Recognizing the exposed strands of a serine O-acetyltransferase

An exposed beta strand poses two chemical problems at once. Its backbone needs hydrogen bond partners in the right register, while the nonpolar side chains beside it need a cover that fits without pushing those partners away. Such was the site in this sequence from the serine O-acetyltransferase of Segatella copri, for which an 81-residue minibinder was varied.

Target sequence: MYKNQFGPGLYIMHYGTIVVNPLCRIGINCNINADVNIGMGGSIIGNDCYISPGVKIVKPVHIGNHVVIGANAVVTKDIPDDCMVVGIPAKIIKRFDHNIQQWVKV

Starting binder: SNDTIINAGDIQLKVNSKQEIIVKAKDVSLKSDKGSMIFSFLGVKLTEKDAQRIADKLAKALGRKVSYTLSDKRFDLIIKQ

Co-folded model of the target and the binder:
Amino acid sequence: MYKNQFGPGLYIMHYGTIVVNPLCRIGINCNINADVNIGMGGSIIGNDCYISPGVKIVKPVHIGNHVVIGANAVVTKDIPDDCMVVGIPAKIIKRFDHNIQQWVKV
Amino acid sequence: SNDTIINAGDIQLKVNSKQEIIVKAKDVSLKSDKGSMIFSFLGVKLTEKDAQRIADKLAKALGRKVSYTLSDKRFDLIIKQ
């Protein structure tokens, strides 16, 4: 009988890197994924933010509350509250509308 | 240089001269909660002695309180902001 611990699938070991400067101020309830670089001191990140894998914050910035940053985005400037940003450079693609509790295209 | 390098199991940590914390590991993420930064490592095997050594060295390098939790499936490294 088969003694291989892996069925038809493939075992892949991979590593992720997180770089953070402890002088950055990060609010509560934030999730920061692998391959994110927040090495520039002085950045402020608000509450309830989700920073997807691969995001690079390349300048000291103020990121507001309830911000979603898409995978591999490059953040070059401040991001207001309630924004979803993507791309290189990161641009706002949605804003959260509190009246209907939904993300809305901009 | 004044870099602090901490290696244990599959976890690689460095505090560089710019005070950046550089963490390389399988399945690592960073969360914030109540004034703490929490690095979470999944699928990593550490002894209690290794976990304590990581926390102690990191606390010394940062001048901050560092604690941890460790189970068979998860290591959380908790750094007071």
């Amino acid at each position: 009988m088969y003694k291989n611990q892996f069925g038809p699938g493939l075992y892949i070991m991979h590593y992720g890197t997180i770089v953070v400067n402890p002088l950055c101020r990060i609010g509560i309830n934030c999730n920061i994924n692998a391959d994110v670089n927040i090495g520039m001191g002085g950045s402020i990140i608000g509450n309830d933010c989700y920073i997807s894998p691969g995001v690079k914050i390349v300048k000291p910035v103020h990121i507001g509350n309830h911000v979603v940053i898409g995978a591999n985005a490059v953040v070059t400037k401040d991001i207001p509250d309630d924004c979803m940003v993507v791309g290189i450079p990161a641009k706002i693609i949605k804003r959260f509308d509190h009246n209907i509790q939904q993300w809305v295209k901009v | 240089s004044n870099d602090t390098i901490i290696n244990a199991g599959d976890i690689q940590l460095k505090v560089n001269s710019k005070q950046e914390i550089i963490v390389k590991a399988k399945d690592v993420s960073l969360k914030s909660d109540k004034g703490s930064m929490i690095f979470s490592f999944l699928g990593v095997k550490l002894t209690e002695k290794d976990a304590q050594r990581i926390a102690d060295k990191l606390a010394k390098a940062l001048g901050r309180k560092v604690s941890y939790t460790l189970s068979d499936k998860r290591f959380d490294l908790i750094i007071k902001q």

At the outset, the binder's third strand paired with target G16, I18 and V20, and its fourth with target N29, C30 and I32. Each variant was made from the incumbent, the best design so far, and compared with it. All structures and outcomes here were computed rather than measured, and real binding may differ.

The first variant changed the binder's A to W at position 25 and K to M at position 26. A25 had shared a backbone hydrogen bond with target G16, while loop residue K26 only grazed target M13, H14 and Y15. Put simply, the pair was predicted to make the binder stick less tightly. No reliable complex emerged. An indole may have crowded the strand pairing, although the two mutations were not separated.

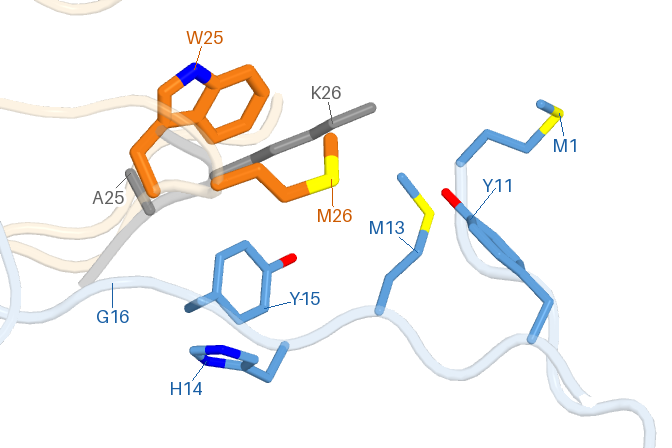
Binder A to W at position 25 and K to M at position 26 near target M13, H14, Y15 and G16, with old side chains gray, new ones orange and target residues blue. Only one of the repeated predictions is pictured each time, with dashes for its possible hydrogen bonds; the text follows the consensus of the predictions, so the two can differ.

Next came D to W at position 10 and I to H at position 22. Loop residue D10 had rested against target Y15, and I22, in the third strand, against target V19. The computed verdict was detrimental. The binder could not be placed with confidence; histidine was plausibly a poor partner for valine, but the bulky tryptophan could also have interfered.

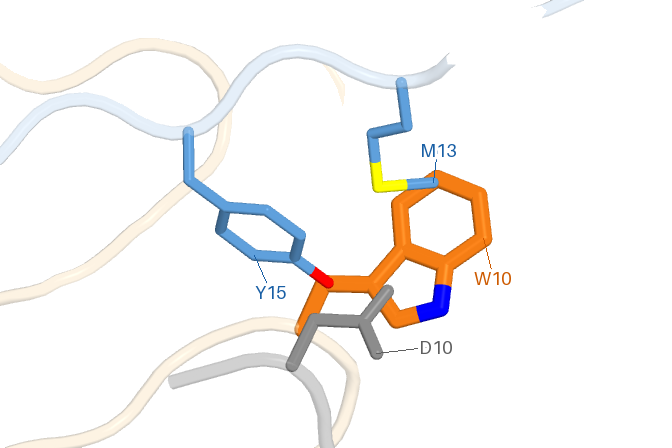
D to W at position 10, with target M13 and Y15.

Another variant combined E to Q at position 20 with M to L at position 37. E20 had lain against target V19 and G39, and M37, in the fifth strand, against target V20 and P22. Compared with the incumbent, it gave tighter predicted binding, and both mutations were kept. Q20 retained its neighbors and added a hydrogen bond to the backbone of target G39, while L37 met target I26 instead. An amide can donate a hydrogen bond where a carboxylate cannot, though the new nonpolar contact may have mattered as much.

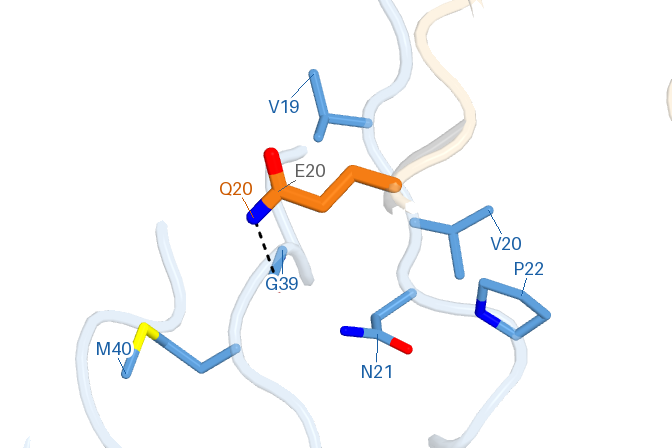
E to Q at position 20, with target V19, G39 and M40.

Two aromatic rings were then introduced, I to F at position 22 and L to F at position 30. I22 had touched target V19; L30, in the fourth strand, had covered target I18, V20 and I32 and paired with the backbone of I32. In modelled binding, the variant was severely impaired. It had no trustworthy docked structure, perhaps because rigid rings fitted badly between closely paired strands.

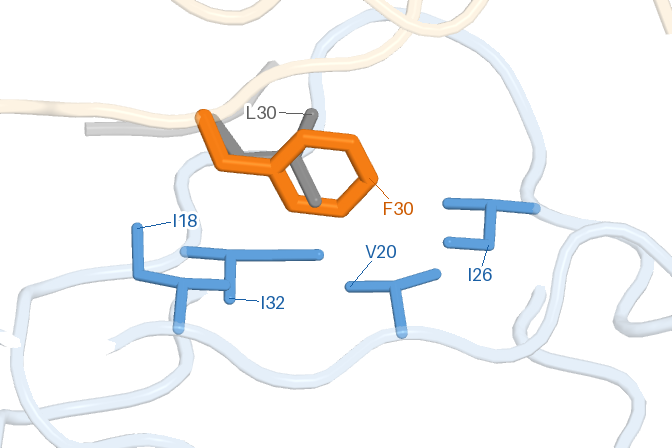
L to F at position 30, with target I18, V20, I26 and I32.

K to P at position 31 was tried with F to K at position 39. K31 had only brushed target C30 and N31, whereas F39, in the fifth strand, leaned on target I18. Given these mutations, the model expected greatly diminished binding. It found no convincing arrangement. Proline removes a backbone NH and distorts strands, and lysine brought charge to a nonpolar patch, so either could have been responsible.

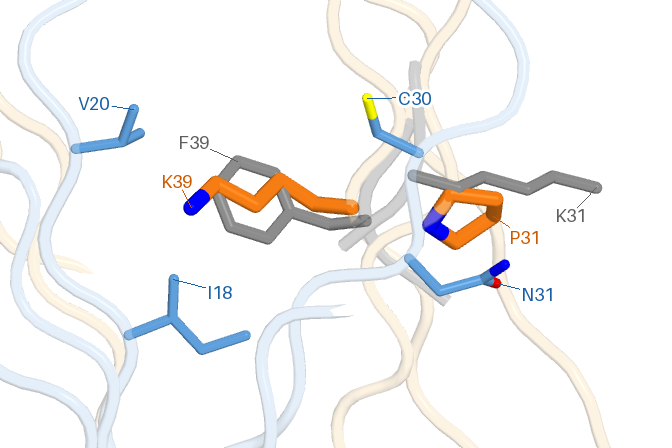
F to K at position 39 and K to P at position 31, laid onto the earlier design's pose beside target I18, V20, C30 and N31.

The fourth strand then received K to Y at position 31 and S to T at position 32. K31 had made little contact, but S32 touched target I26, hydrogen bonded to the backbone of G27 and C30, and paired through its own backbone with N29 and C30. The predicted result was a binder that held less tightly. Its placement was uncertain. Threonine keeps the hydroxyl, but its extra methyl may not have fitted this network; the tyrosine's share was unknown.

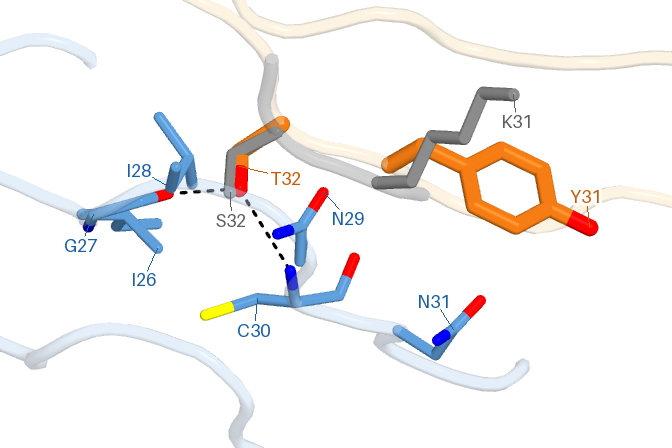
S to T at position 32 and K to Y at position 31, with target I26 through N31.

The next pair was L to I at position 13 and Q to G at position 19. L13, in the second strand, had no lasting target contact, and Q19, in the third, skimmed target V20, N21 and P22. The calculation judged them beneficial, and both joined the incumbent. The contacts at these positions stayed as they were and did not explain the gain.

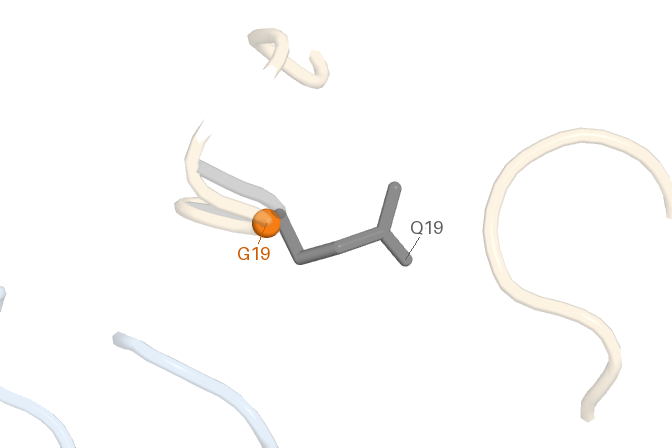
Q to G at position 19, with no target residue close enough to draw.

F to G at position 39 accompanied R to K at position 64. F39 had covered target I18, while loop residue R64 lay against target P22 and hydrogen bonded to its backbone. Relative to the incumbent, predicted binding was much looser. G39 of the binder made no steady contact, and K64 scarcely reached P22. Losing both a nonpolar cover and a hydrogen bond was the likely cost, with lysine's single amine an inadequate substitute for guanidinium.

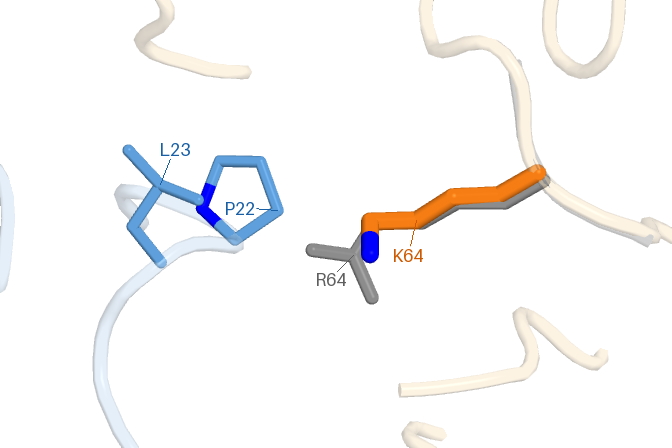
R to K at position 64, with target P22 and L23.

Three mutations followed: K to Y at position 18, L to D at position 42, and V to T at position 44. Loop residue K18 had by then only a glancing contact with target N21, and the other two had no steady contact. Modelled binding was improved, and all three were carried forward. Y18 remained marginal, and D42 and T44 stayed off the target. Polar side chains may have suited the binder's own surface, but the interface offered no explanation.

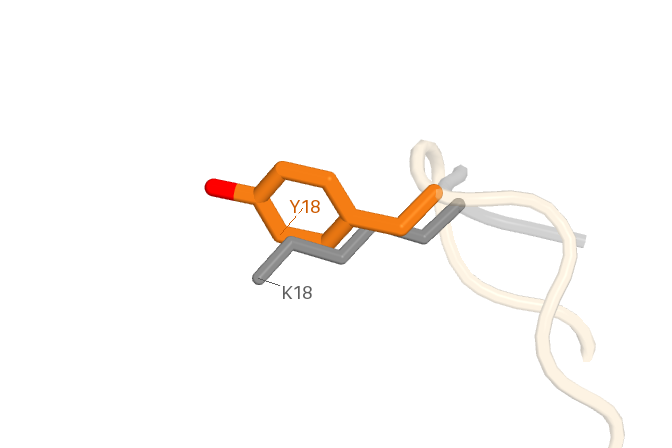
K to Y at position 18, with no target residue close enough to draw.

K to R at position 14, in the second strand, was paired with D to V at position 27, in a loop. Neither old residue had engaged the target consistently. With these mutations, binding was expected to diminish. Neither new residue engaged it either, leaving the cause unclear, although valine often suits a turn less well than aspartate.

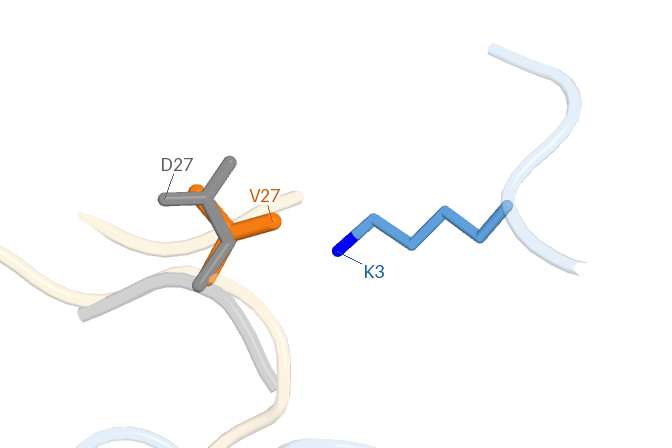
D to V at position 27, with target K3.

A further variant carried A to E at position 25 and L to S at position 62. A25 had paired with the backbone of target G16, and L62, in the helix, had just reached target P22. In short, the binder was predicted to stick less tightly. E25 kept the pairing, while S62 lost touch. Binder K26, D27 and V28 gained contacts with target Y15, H14 and A34, respectively, but Q20 lost target G39 and I21 lost its side-chain contact with target V20. The trade suggested a shift that favored one end of the strand at the other's expense.

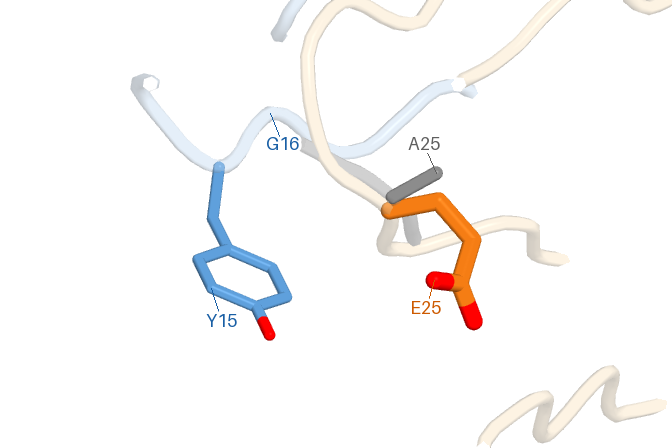
A to E at position 25, with target Y15 and G16.

K to R at position 14 returned, now with S to K at position 40, in the fifth strand. Neither site had a persistent target contact. The computed verdict was beneficial, and both were retained. They still lay off the interface, but binder K31 gained a hydrogen bond to target N29, possibly an indirect effect. The result also made V27 the likelier liability in the earlier pairing with R14.

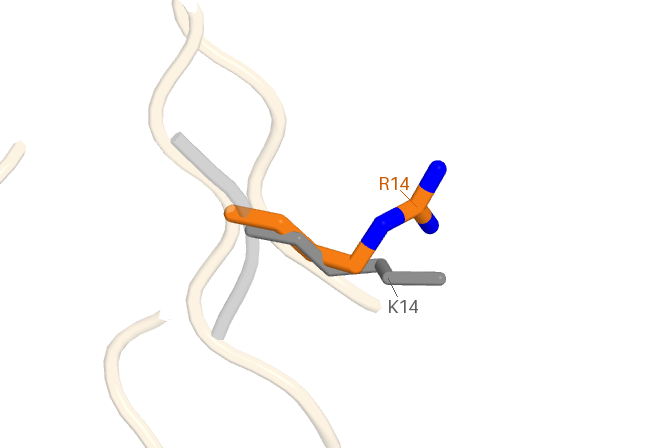
K to R at position 14, with no target residue close enough to draw.

I to W at position 21 was tested alone. I21, in the third strand, had paired with the backbone of target V20 and touched V20 and P22. Against the incumbent, it produced tighter predicted binding and was adopted. W21 kept the pairing and the V20 contact, but not P22; binder Q20 also lost target G39, and binder F39 lost target V20. The broad indole may have covered V20 better, though the contacts alone did not account for the gain.

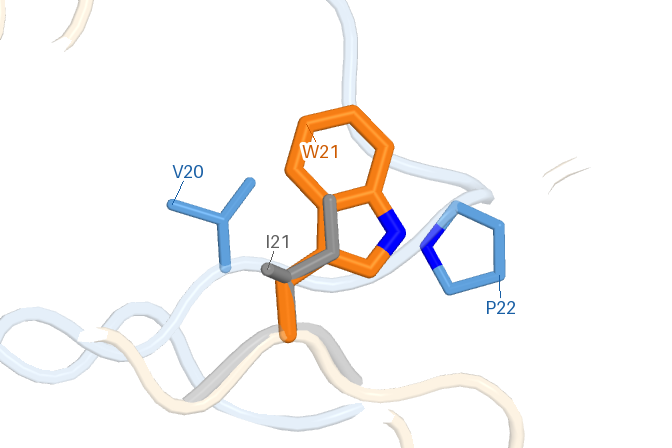
I to W at position 21, with target V20 and P22.

L to F at position 30 was then combined with K to Q at position 31. L30 had touched target I18 and I32 and paired with the latter's backbone; K31 had hydrogen bonded to target N29. Predicted binding was badly impaired. F30 kept those contacts and added target I26, but Q31 lost the hydrogen bond, and binder K24 moved from target Y15 to T17. Both variants containing F30 had now fared far worse, suggesting a ring too bulky for the site, though it was never tested alone.

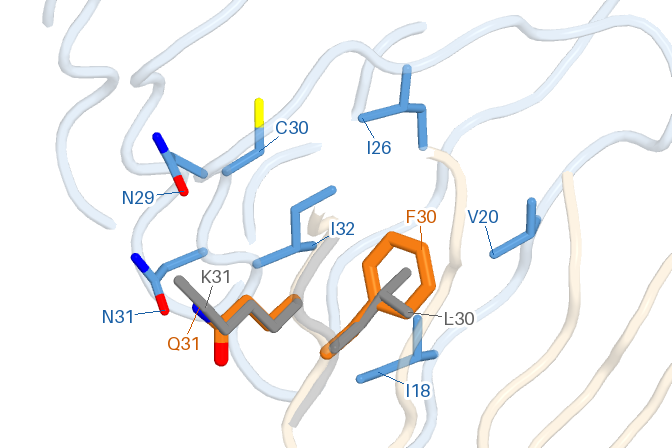
L to F at position 30 and K to Q at position 31, with target I18, I26, N29 and I32.

Next were K to R at position 24 and L to E at position 37. K24, in the third strand, had rested on target Y15, and L37 on target I26. Given this pair, the model expected sharply reduced binding. No dependable complex was obtained. Burying a carboxylate against isoleucine seemed the likelier problem, since it would have to shed water without gaining a polar partner.

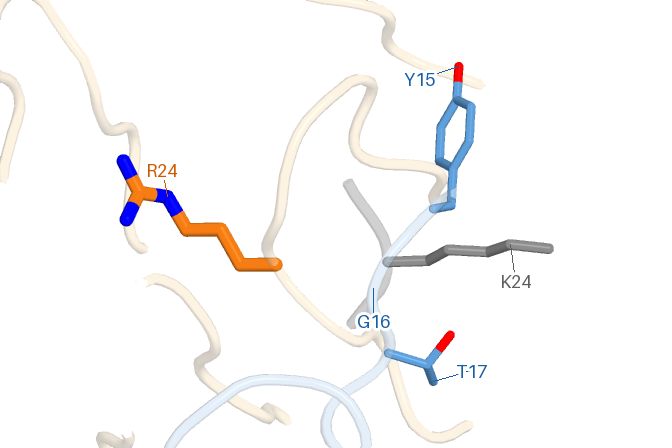
K to R at position 24, laid onto the earlier design's pose beside target Y15, G16 and T17.

I to M at position 22 was made singly, replacing the side chain that met target V19. Simply put, it was predicted to make the binder stick far less tightly. Yet M22 touched both target T17 and V19, and binder K26 reached target M13. More contacts evidently did not ensure a better fit. Isoleucine's beta branch favors a strand and its compact shape may have matched V19, advantages that flexible methionine lacked.

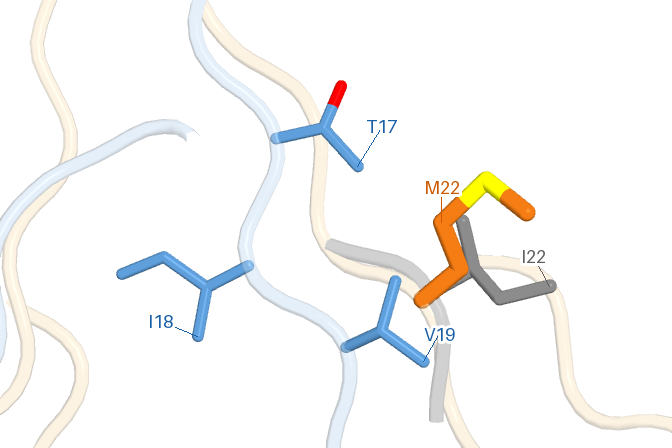
I to M at position 22, with target T17, I18 and V19.

Another variant joined W to F at position 21, I to V at position 22, and R to L at position 64. The old residues had engaged target V20, V19 and the backbone of P22, respectively. The modelled effect was strongly detrimental. F21 kept only its backbone pairing, V22 still met V19, and L64 left the target. Hydrogen bonds from binder K31 to target N29 and binder Q81 to target I26 vanished, and binder K24 traded target Y15 for T17. These losses probably added up, with no single mutation isolated.

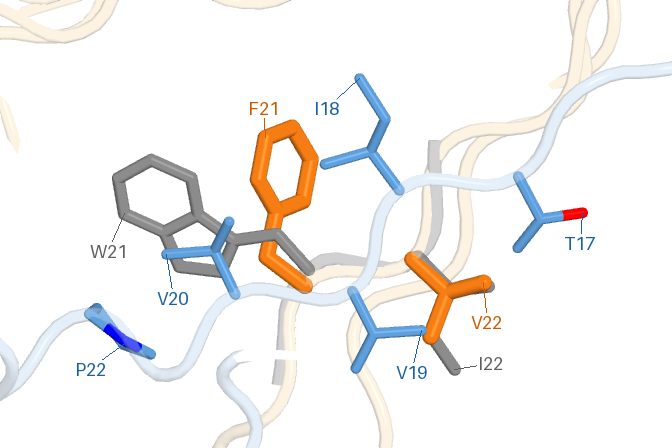
W to F at position 21 and I to V at position 22, with target V19, V20 and P22.

I to V at position 22 also appeared with V to N at position 28. I22 had contacted target V19, and V28, in the fourth strand, target G16 and I18. Compared with the incumbent, computed binding was looser. V22 kept its partner, N28 touched I18 and hydrogen bonded to the backbone of G16, and binder W21 reached target P22. The new bond may not have repaid placing an amide against isoleucine, or the shorter V22 may have covered V19 less well.

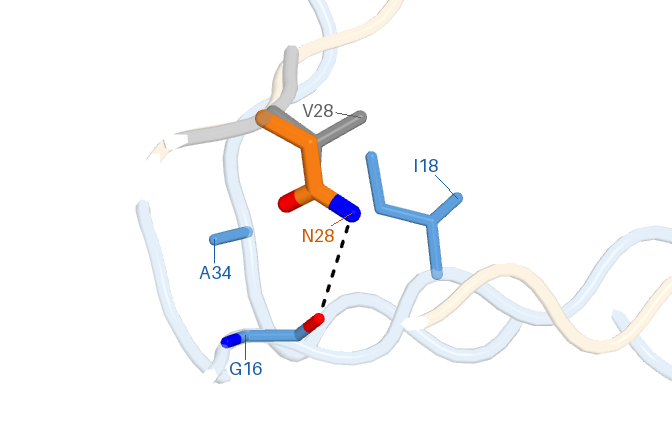
V to N at position 28, with target G16, I18 and A34.

K to F at position 26 was tried with S to Y at position 32. K26 had come to lie on target Y15, and S32 held its hydrogen bonds to target G27, N29 and C30. In predicted binding, the variant was heavily impaired. The model could not settle on a complex. As with threonine, a larger residue at position 32 may have disrupted a site sized for serine, though the phenylalanine could have contributed.

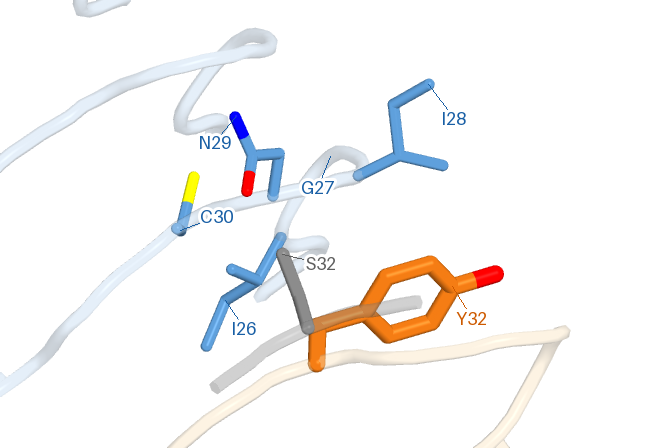
S to Y at position 32, with target I26 through C30.

The best design overall was therefore the incumbent established by I to W at position 21. It also carried I13, R14, Y18, G19, Q20, L37, K40, D42 and T44. Its modelled interface was confident, and its predicted binding far better than that of the start.

Final binder: SNDTIINAGDIQIRVNSYGQWIVKAKDVSLKSDKGSLIFKFDGTKLTEKDAQRIADKLAKALGRKVSYTLSDKRFDLIIKQ

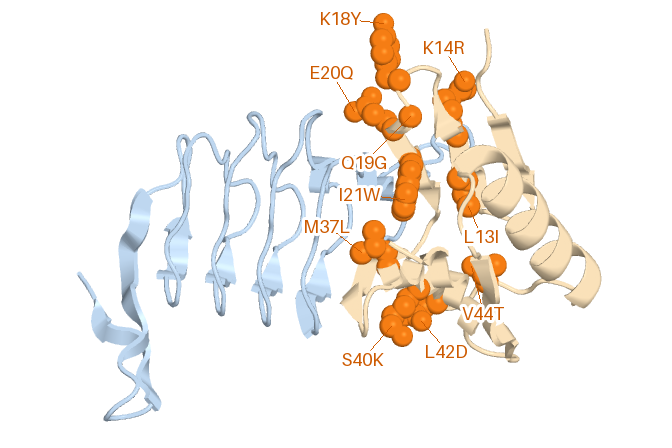
The final complex, with the target pale blue, the binder pale orange and side chains that differ from the start as orange spheres.

The predictions favored a binder that paired with both target strands: binder positions 21, 23 and 25 with target V20, I18 and G16, and positions 30 and 32 with target I32, N29 and C30. Around this frame they favored closely fitted nonpolar side chains. The clearest preferences, from single mutations, were tryptophan over isoleucine at position 21 and isoleucine over methionine at position 22. Combined mutations supported keeping binder V28, L30 and F39 against target I18, and L37 against target I26.

The favored polar residues were a small serine at position 32, lysine at 31 for target N29, and arginine at 64 for the backbone of target P22, with Q20 beside target V19 and M40. The predictions argued against added bulk at binder positions 25, 30 and 32, proline in the pairing strand, and charge at 37 or 39, though these changes were only seen alongside others. Extra contacts were no reliable guide to predicted binding when they came at the expense of fit.